The target is 7,8-dihydroneopterin aldolase from Thiomicrospira, and the binder is a 113-residue nanobody. Residues are numbered sequentially along each chain, not by an antibody scheme.

Target: MTAQAPNSDYIFIENLRINCIVGIHPWEQVQPQPLLFTLKLYCDFSPIFASGELQDSIDYAAVSQLIESHCQAKPHLLIETLAHEIVTKLLADFPLIQGIKLTLAKPHAVANSQQVGLHITRWRTQ

Starting nanobody: QVQLQESGGGLVQAGGSLRLSCAASGNTSRINLMGWYRQAPGKEREFVAAINKDGEAWYADSVKGRFTISRDNAKNTVYLQMNSLKPEDTAVYYCASLAQGYWGQGTQVTVSS

Predicted starting complex, target first:
Amino acid sequence: MTAQAPNSDYIFIENLRINCIVGIHPWEQVQPQPLLFTLKLYCDFSPIFASGELQDSIDYAAVSQLIESHCQAKPHLLIETLAHEIVTKLLADFPLIQGIKLTLAKPHAVANSQQVGLHITRWRTQ
Amino acid sequence: QVQLQESGGGLVQAGGSLRLSCAASGNTSRINLMGWYRQAPGKEREFVAAINKDGEAWYADSVKGRFTISRDNAKNTVYLQMNSLKPEDTAVYYCASLAQGYWGQGTQVTVSS
Repeated sequence: MTAQAPNSDYIFIENLRINCIVGIHPWEQVQPQPLLFTLKLYCDFSPIFASGELQDSIDYAAVSQLIESHCQAKPHLLIETLAHEIVTKLLADFPLIQGIKLTLAKPHAVANSQQVGLHITRWRTQ
Repeated sequence: QVQLQESGGGLVQAGGSLRLSCAASGNTSRINLMGWYRQAPGKEREFVAAINKDGEAWYADSVKGRFTISRDNAKNTVYLQMNSLKPEDTAVYYCASLAQGYWGQGTQVTVSS
């Protein structure tokens, strides 16, 4: 008998656009800026294949709503902190997520660039 | 399709107090963070205070300890209690839901020395 191969399957959300109050400069705190979220949500699809039940899957609409609600519930200073907070809440609220790869982009943050952003990876520790 | 209406502005002597109100009406279901912003003559608009529907609040350094923001979710109303007013606080004060792009028309606060 062989061990089951590690699961590398994921659900993705690409370029989720959310208007936020974000940035350290005073002018950033008096107007919204769009942020772009791209996520890979790693999970085991085997239970979903067998049951077809929504509770055995990751609700990507609820994930998107959590991100929007968090972004718009407070002013933010740094996108690094915002990204960490979002990933932490997603792992806490969606037990089926085994890991997250998040790209968070801030368009128009630097003149002559299309965007500046970050990428973080977080795996569920237990 | 959301309207924000400020009230409570006026003329007050330095050291005095005022309480501003901002009533939200219309389709307010997506509004969470609400804030107060001000613009003095010849200056850029600046952040004053904000509050979310959980009651967490944020303040500009220039008003910390003097201003208190609060909220009545049942009335869809946000308040700004302004104590120990200074002439530098003279401005038009705007209520806003910045993430959704809604602004009130503003209320004048004038603090005489």

The nanobody starts out on two patches. On one, its L33 (CDR1) packs against target A73, K74 and P75, N32 against A73, and W58 (CDR2) against K74 and P75, while N52 hydrogen-bonds to the A73 backbone. On the other, its L98 (CDR3) meets target I21 and V30, and framework Y37 also touches V30. Nanobody A99 and Q100 reach target Q72, the latter by a hydrogen bond, and R30 forms a salt bridge with target E68.

All structures and outcomes here come from a predictive model, not an assay. Each trial mutates the best nanobody so far, called the parent sequence, and is compared with it.

Trial 1 makes L98->G and A99->P in CDR3, and is predicted to impair binding severely. The model finds no reliable pose. Glycine removes the side chain that covers target I21 and V30, while proline constrains the backbone beside Q72; either could be responsible.

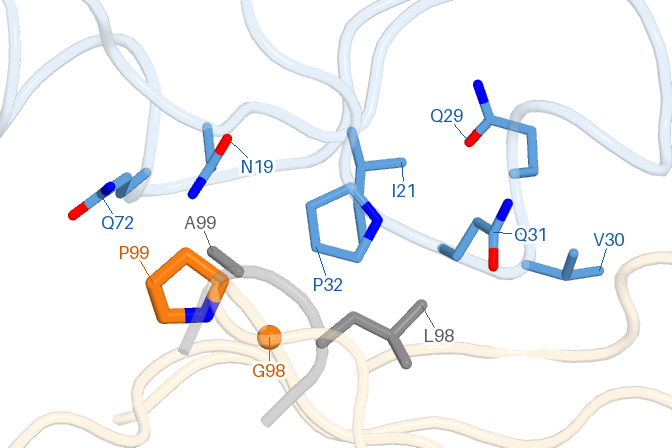
L98->G and A99->P near target I21, V30 and Q72, with old side chains gray, new ones orange and target residues blue. Throughout, dashed lines are the polar contacts of just the one model drawn; the text counts only contacts that most of the models share.

Trial 2 pairs R30->K with L98->I and ranks far lower, with no dependable placement. Lysine keeps the charge that pairs with target E68, but is shorter. Isoleucine branches nearer the backbone than leucine, which may fit I21 and V30 poorly.

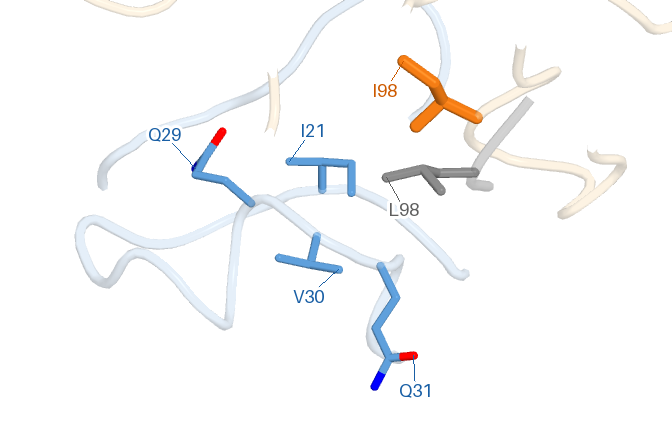
L98->I beside target I21 and V30.

In trial 3, L33->Y and W58->L are expected to reduce affinity sharply. Both original residues rest on target K74 and P75, so one side chain grows while another shrinks on the same surface. Without a credible pose, crowding and lost coverage are only possibilities.

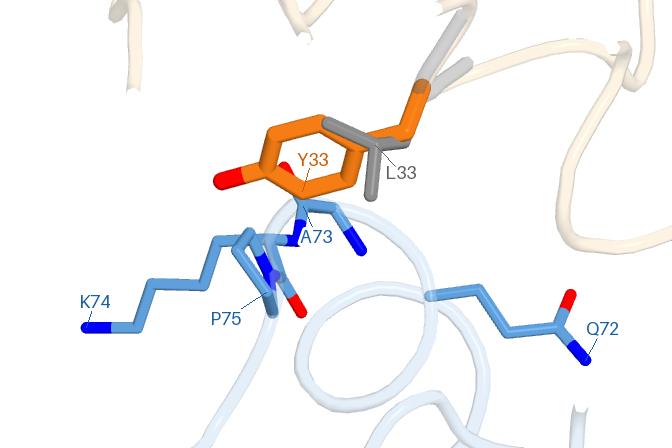
L33->Y, laid onto the parent's pose, beside target A73, K74 and P75.

Trial 4 introduces L98->M and A99->I, and is predicted to improve binding. M98 keeps target I21 but gives up V30, while the larger I99 keeps Q72 and adds C20. Nanobody Y37 gains a hydrogen bond to the target Q29 backbone, though N32 loses its packing and Q100 its hydrogen bond. A flexible methionine beside a bulkier hydrophobe may seat CDR3 better. Both mutations enter the parent sequence.

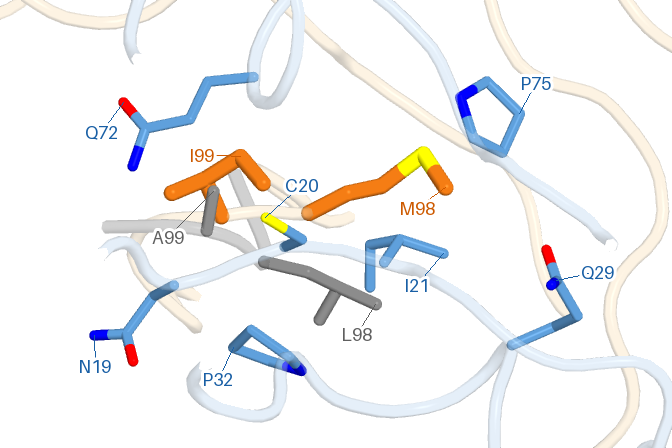
L98->M and A99->I near target C20, I21 and Q72.

With L33->A and I99->E, trial 5 is much less likely to bind, by the model, and has no settled pose. Alanine probably cannot cover target A73 through P75, and glutamate brings a charge where isoleucine packs on C20 and Q72.

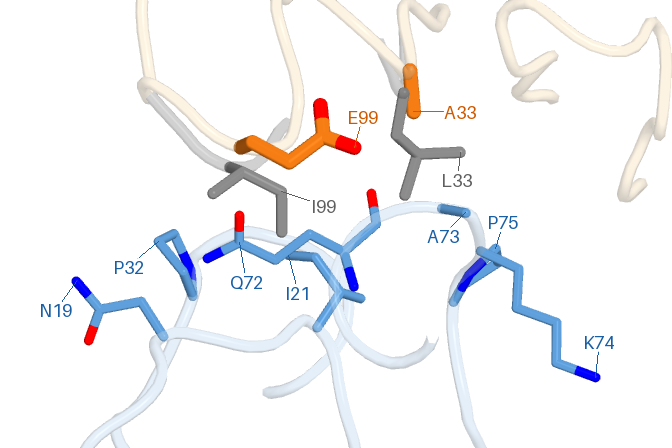
L33->A and I99->E, laid onto the parent's pose, near target Q72, A73 and P75.

Trial 6, N32->E with W58->Y, ranks far lower. Y58 still packs on target K74 and P75, and E32 grazes Q72 where asparagine grazes both Q72 and A73. These small contact changes do not explain the drop.

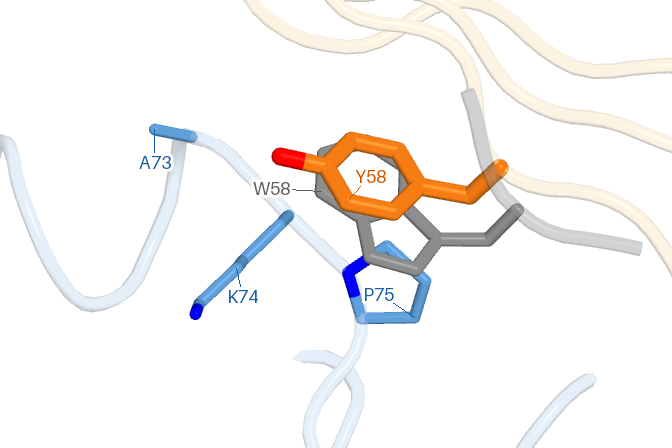
W58->Y beside target K74 and P75.

Trial 7 combines N32->K with I99->A and is predicted to weaken binding greatly, leaving no trustworthy pose. Returning to alanine removes the bulk that reaches target C20, but the new positive charge near Q72 and A73 could matter too.

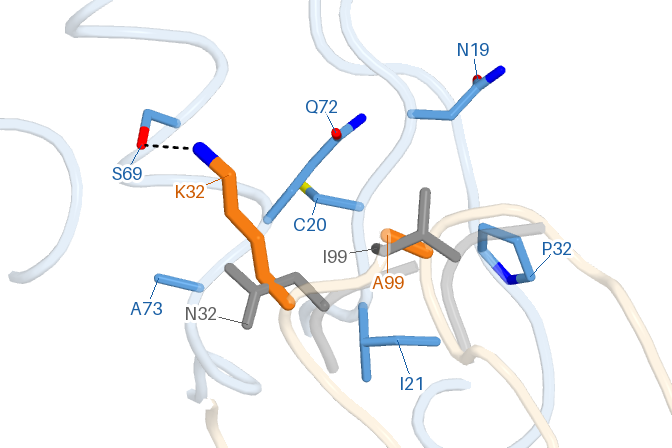
N32->K and I99->A near target C20, Q72 and A73.

For trial 8, N52->S and M98->P, the expected loss of affinity is large. The shorter serine loses the hydrogen bond to the target A73 backbone, and proline only brushes I21 and P32. Nanobody Y37 also loses its bond to Q29. New packing by nanobody N32 on A73 and I99 on I21 apparently cannot compensate.

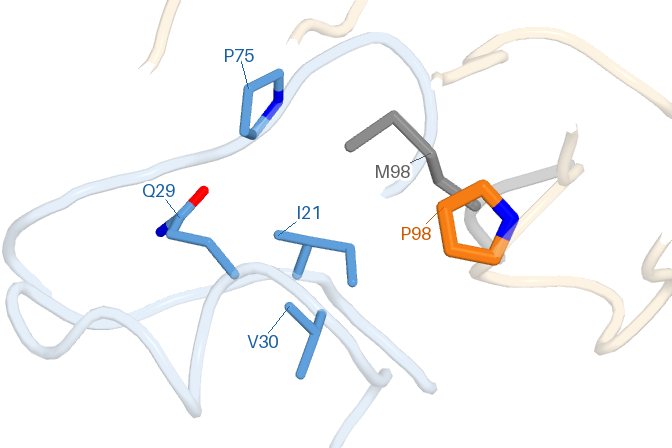
M98->P near target I21 and V30.

Trial 9 changes CDR2 with A50->V and N52->Q, and ranks far below the parent sequence. No convincing pose emerges. Valine adds bulk where alanine just reaches target P75, and glutamine's extra carbon may carry the amide out of position for the A73 backbone.

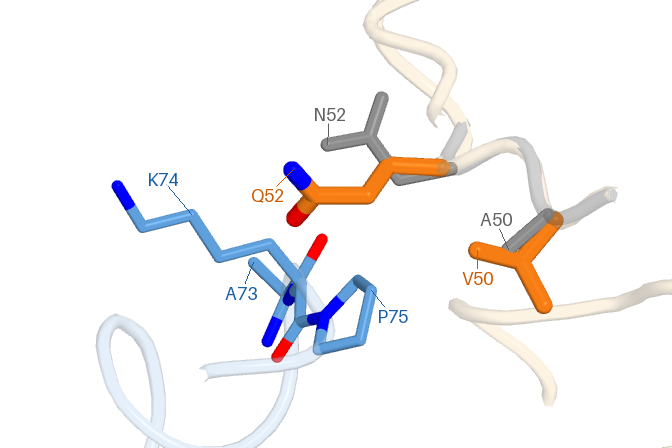
A50->V and N52->Q, laid onto the parent's pose, near target A73 and P75.

In trial 10, N32->Y and L33->F make binding far less likely, by the model. Two aromatic rings may be too much for the surface around target A73, where leucine already packs, though no reliable pose confirms this.

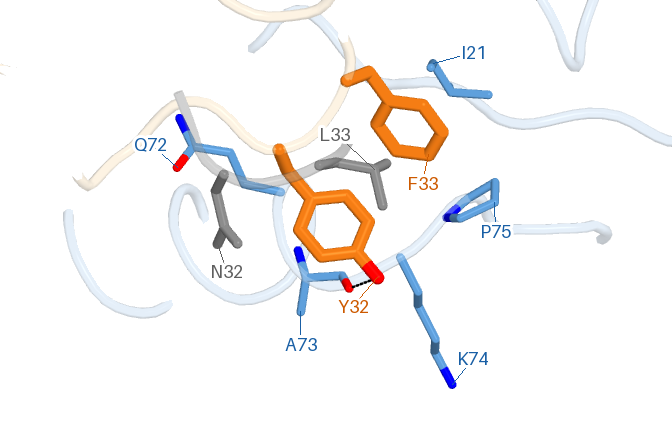
N32->Y and L33->F beside target Q72, A73, K74 and P75.

Trial 11 places N32->T and L33->V at the same positions and is predicted to impair binding heavily, again without a clear placement. Valine is hydrophobic but shorter, and may fall short of target K74 and P75. Both new residues are also beta-branched, which could alter CDR1's shape.

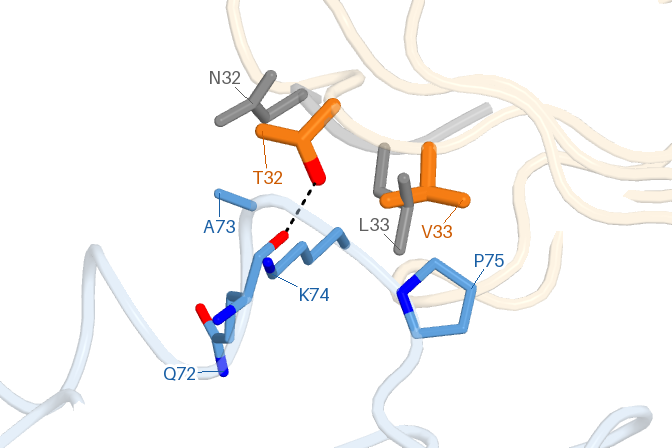
N32->T and L33->V beside target Q72, A73, K74 and P75.

N52->F and W58->L, in trial 12, rank far lower and yield no dependable pose. Phenylalanine's side chain cannot hydrogen-bond to the target A73 backbone, and leucine offers no flat ring to K74 and P75.

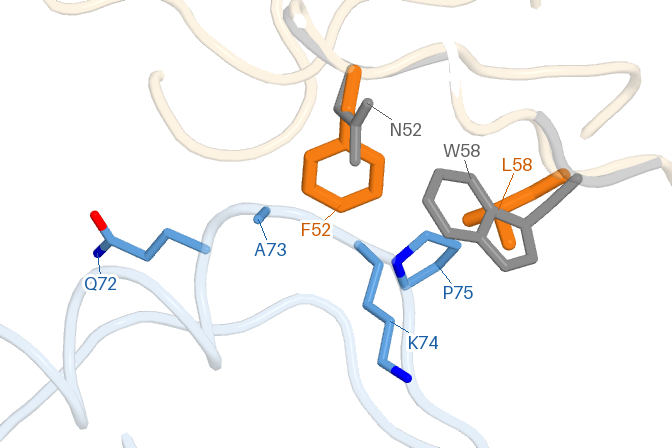
N52->F and W58->L, laid onto the parent's pose, near target A73, K74 and P75.

Trial 13 makes A50->Q and I99->L, and is expected to reduce affinity. Yet packing increases: Q50 settles on target P75, L99 adds I21 to C20 and Q72, nanobody M98 reaches V30 and Q31, and N32 regains A73. Nanobody Y37, however, loses its hydrogen bond to the Q29 backbone. That bond may be worth more than the added packing.

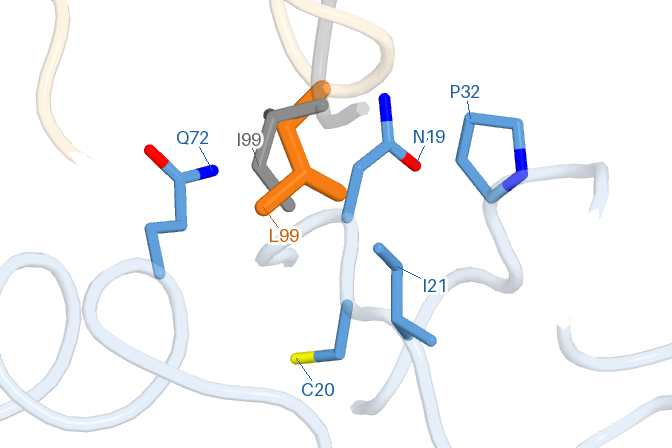
I99->L near target C20, I21 and Q72.

Trial 14, L33->A with M98->I, is far less likely to bind, by the model, which cannot place it reliably. Alanine shrinks the contact with target A73 through P75, and isoleucine may meet I21 less readily than flexible methionine does.

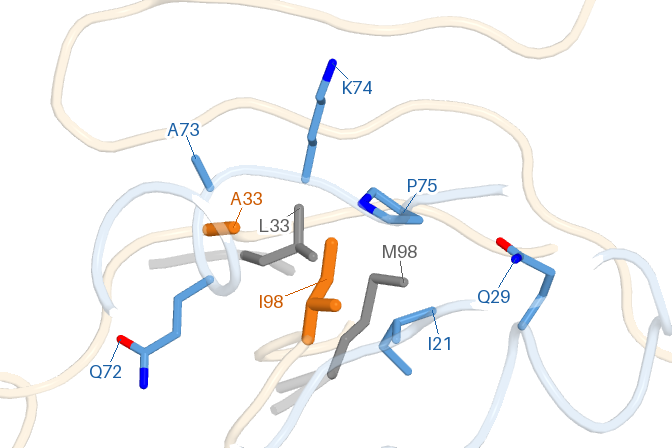
L33->A and M98->I near target I21, A73, K74 and P75.

Trial 15 brings W58->H and G101->Q, and is expected to enhance affinity. The smaller H58 ring still packs on target K74 and P75. In CDR3, where glycine makes no lasting contact, Q101 now packs on target Q31 and P32, although nanobody I99 loses C20. The wider footprint plausibly helps, but neither mutation is tried alone. Both join the parent sequence.

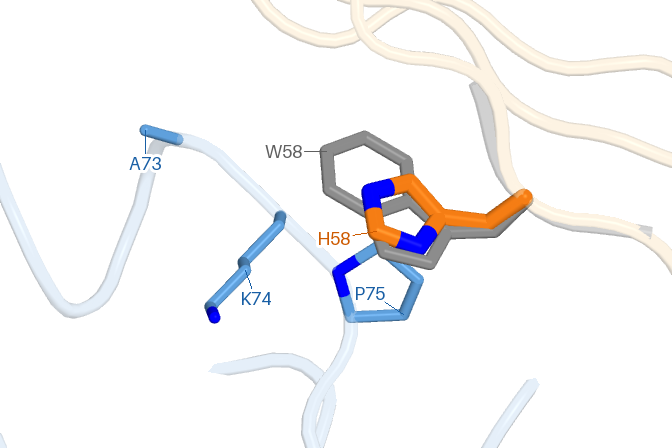
W58->H beside target K74 and P75.

Trial 16 applies L33->I and E56->A, and ranks far lower, with no credible pose. Nanobody E56 has no steady target contact, so suspicion falls on isoleucine's branching against target A73 through P75. An indirect role for E56 in CDR2 remains possible.

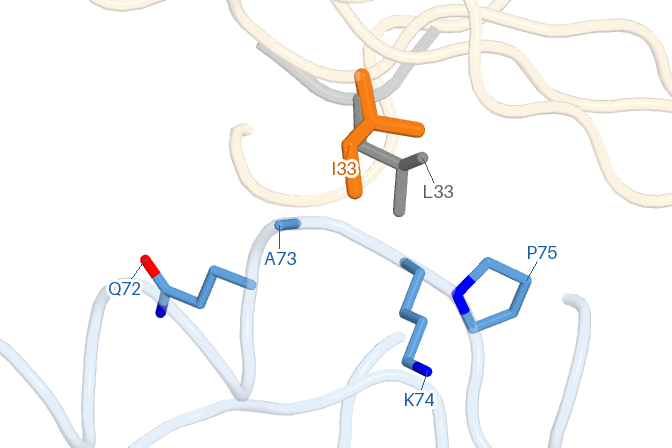
L33->I, laid onto the parent's pose, beside target A73, K74 and P75.

The best design is that of trial 15, carrying W58->H, L98->M, A99->I and G101->Q. It ranks far above the start, and its predicted interface is moderately confident.

Final nanobody: QVQLQESGGGLVQAGGSLRLSCAASGNTSRINLMGWYRQAPGKEREFVAAINKDGEAHYADSVKGRFTISRDNAKNTVYLQMNSLKPEDTAVYYCASMIQQYWGQGTQVTVSS

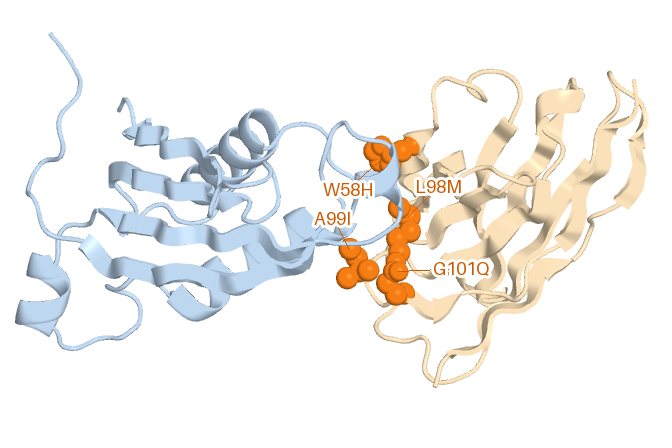
The final complex, with the target pale blue, the nanobody pale orange and the side chains that differ from the start as orange spheres.

The predictions favor a binder that holds both patches. On target A73, K74 and P75, they favor leucine at nanobody position 33, a small residue at 50, asparagine at 52 for the backbone hydrogen bond, and a ring at 58, with histidine in the best design. In CDR3 they favor flexible methionine at 98 against target I21, isoleucine at 99 against Q72, and glutamine at 101 against Q31 and P32. The framework contributes too: Y37 packs on target Q29 and V30 and bonds to the Q29 backbone, while F47 packs on Q29.

Because mutations come in pairs, each individual preference is an inference. Still, every variant that replaces nanobody N32, L33 or N52 ranks far lower. The predictions also argue against glycine, proline or isoleucine at 98, proline or glutamate at 99, leucine at 58, and extra packing that comes at the cost of a backbone hydrogen bond.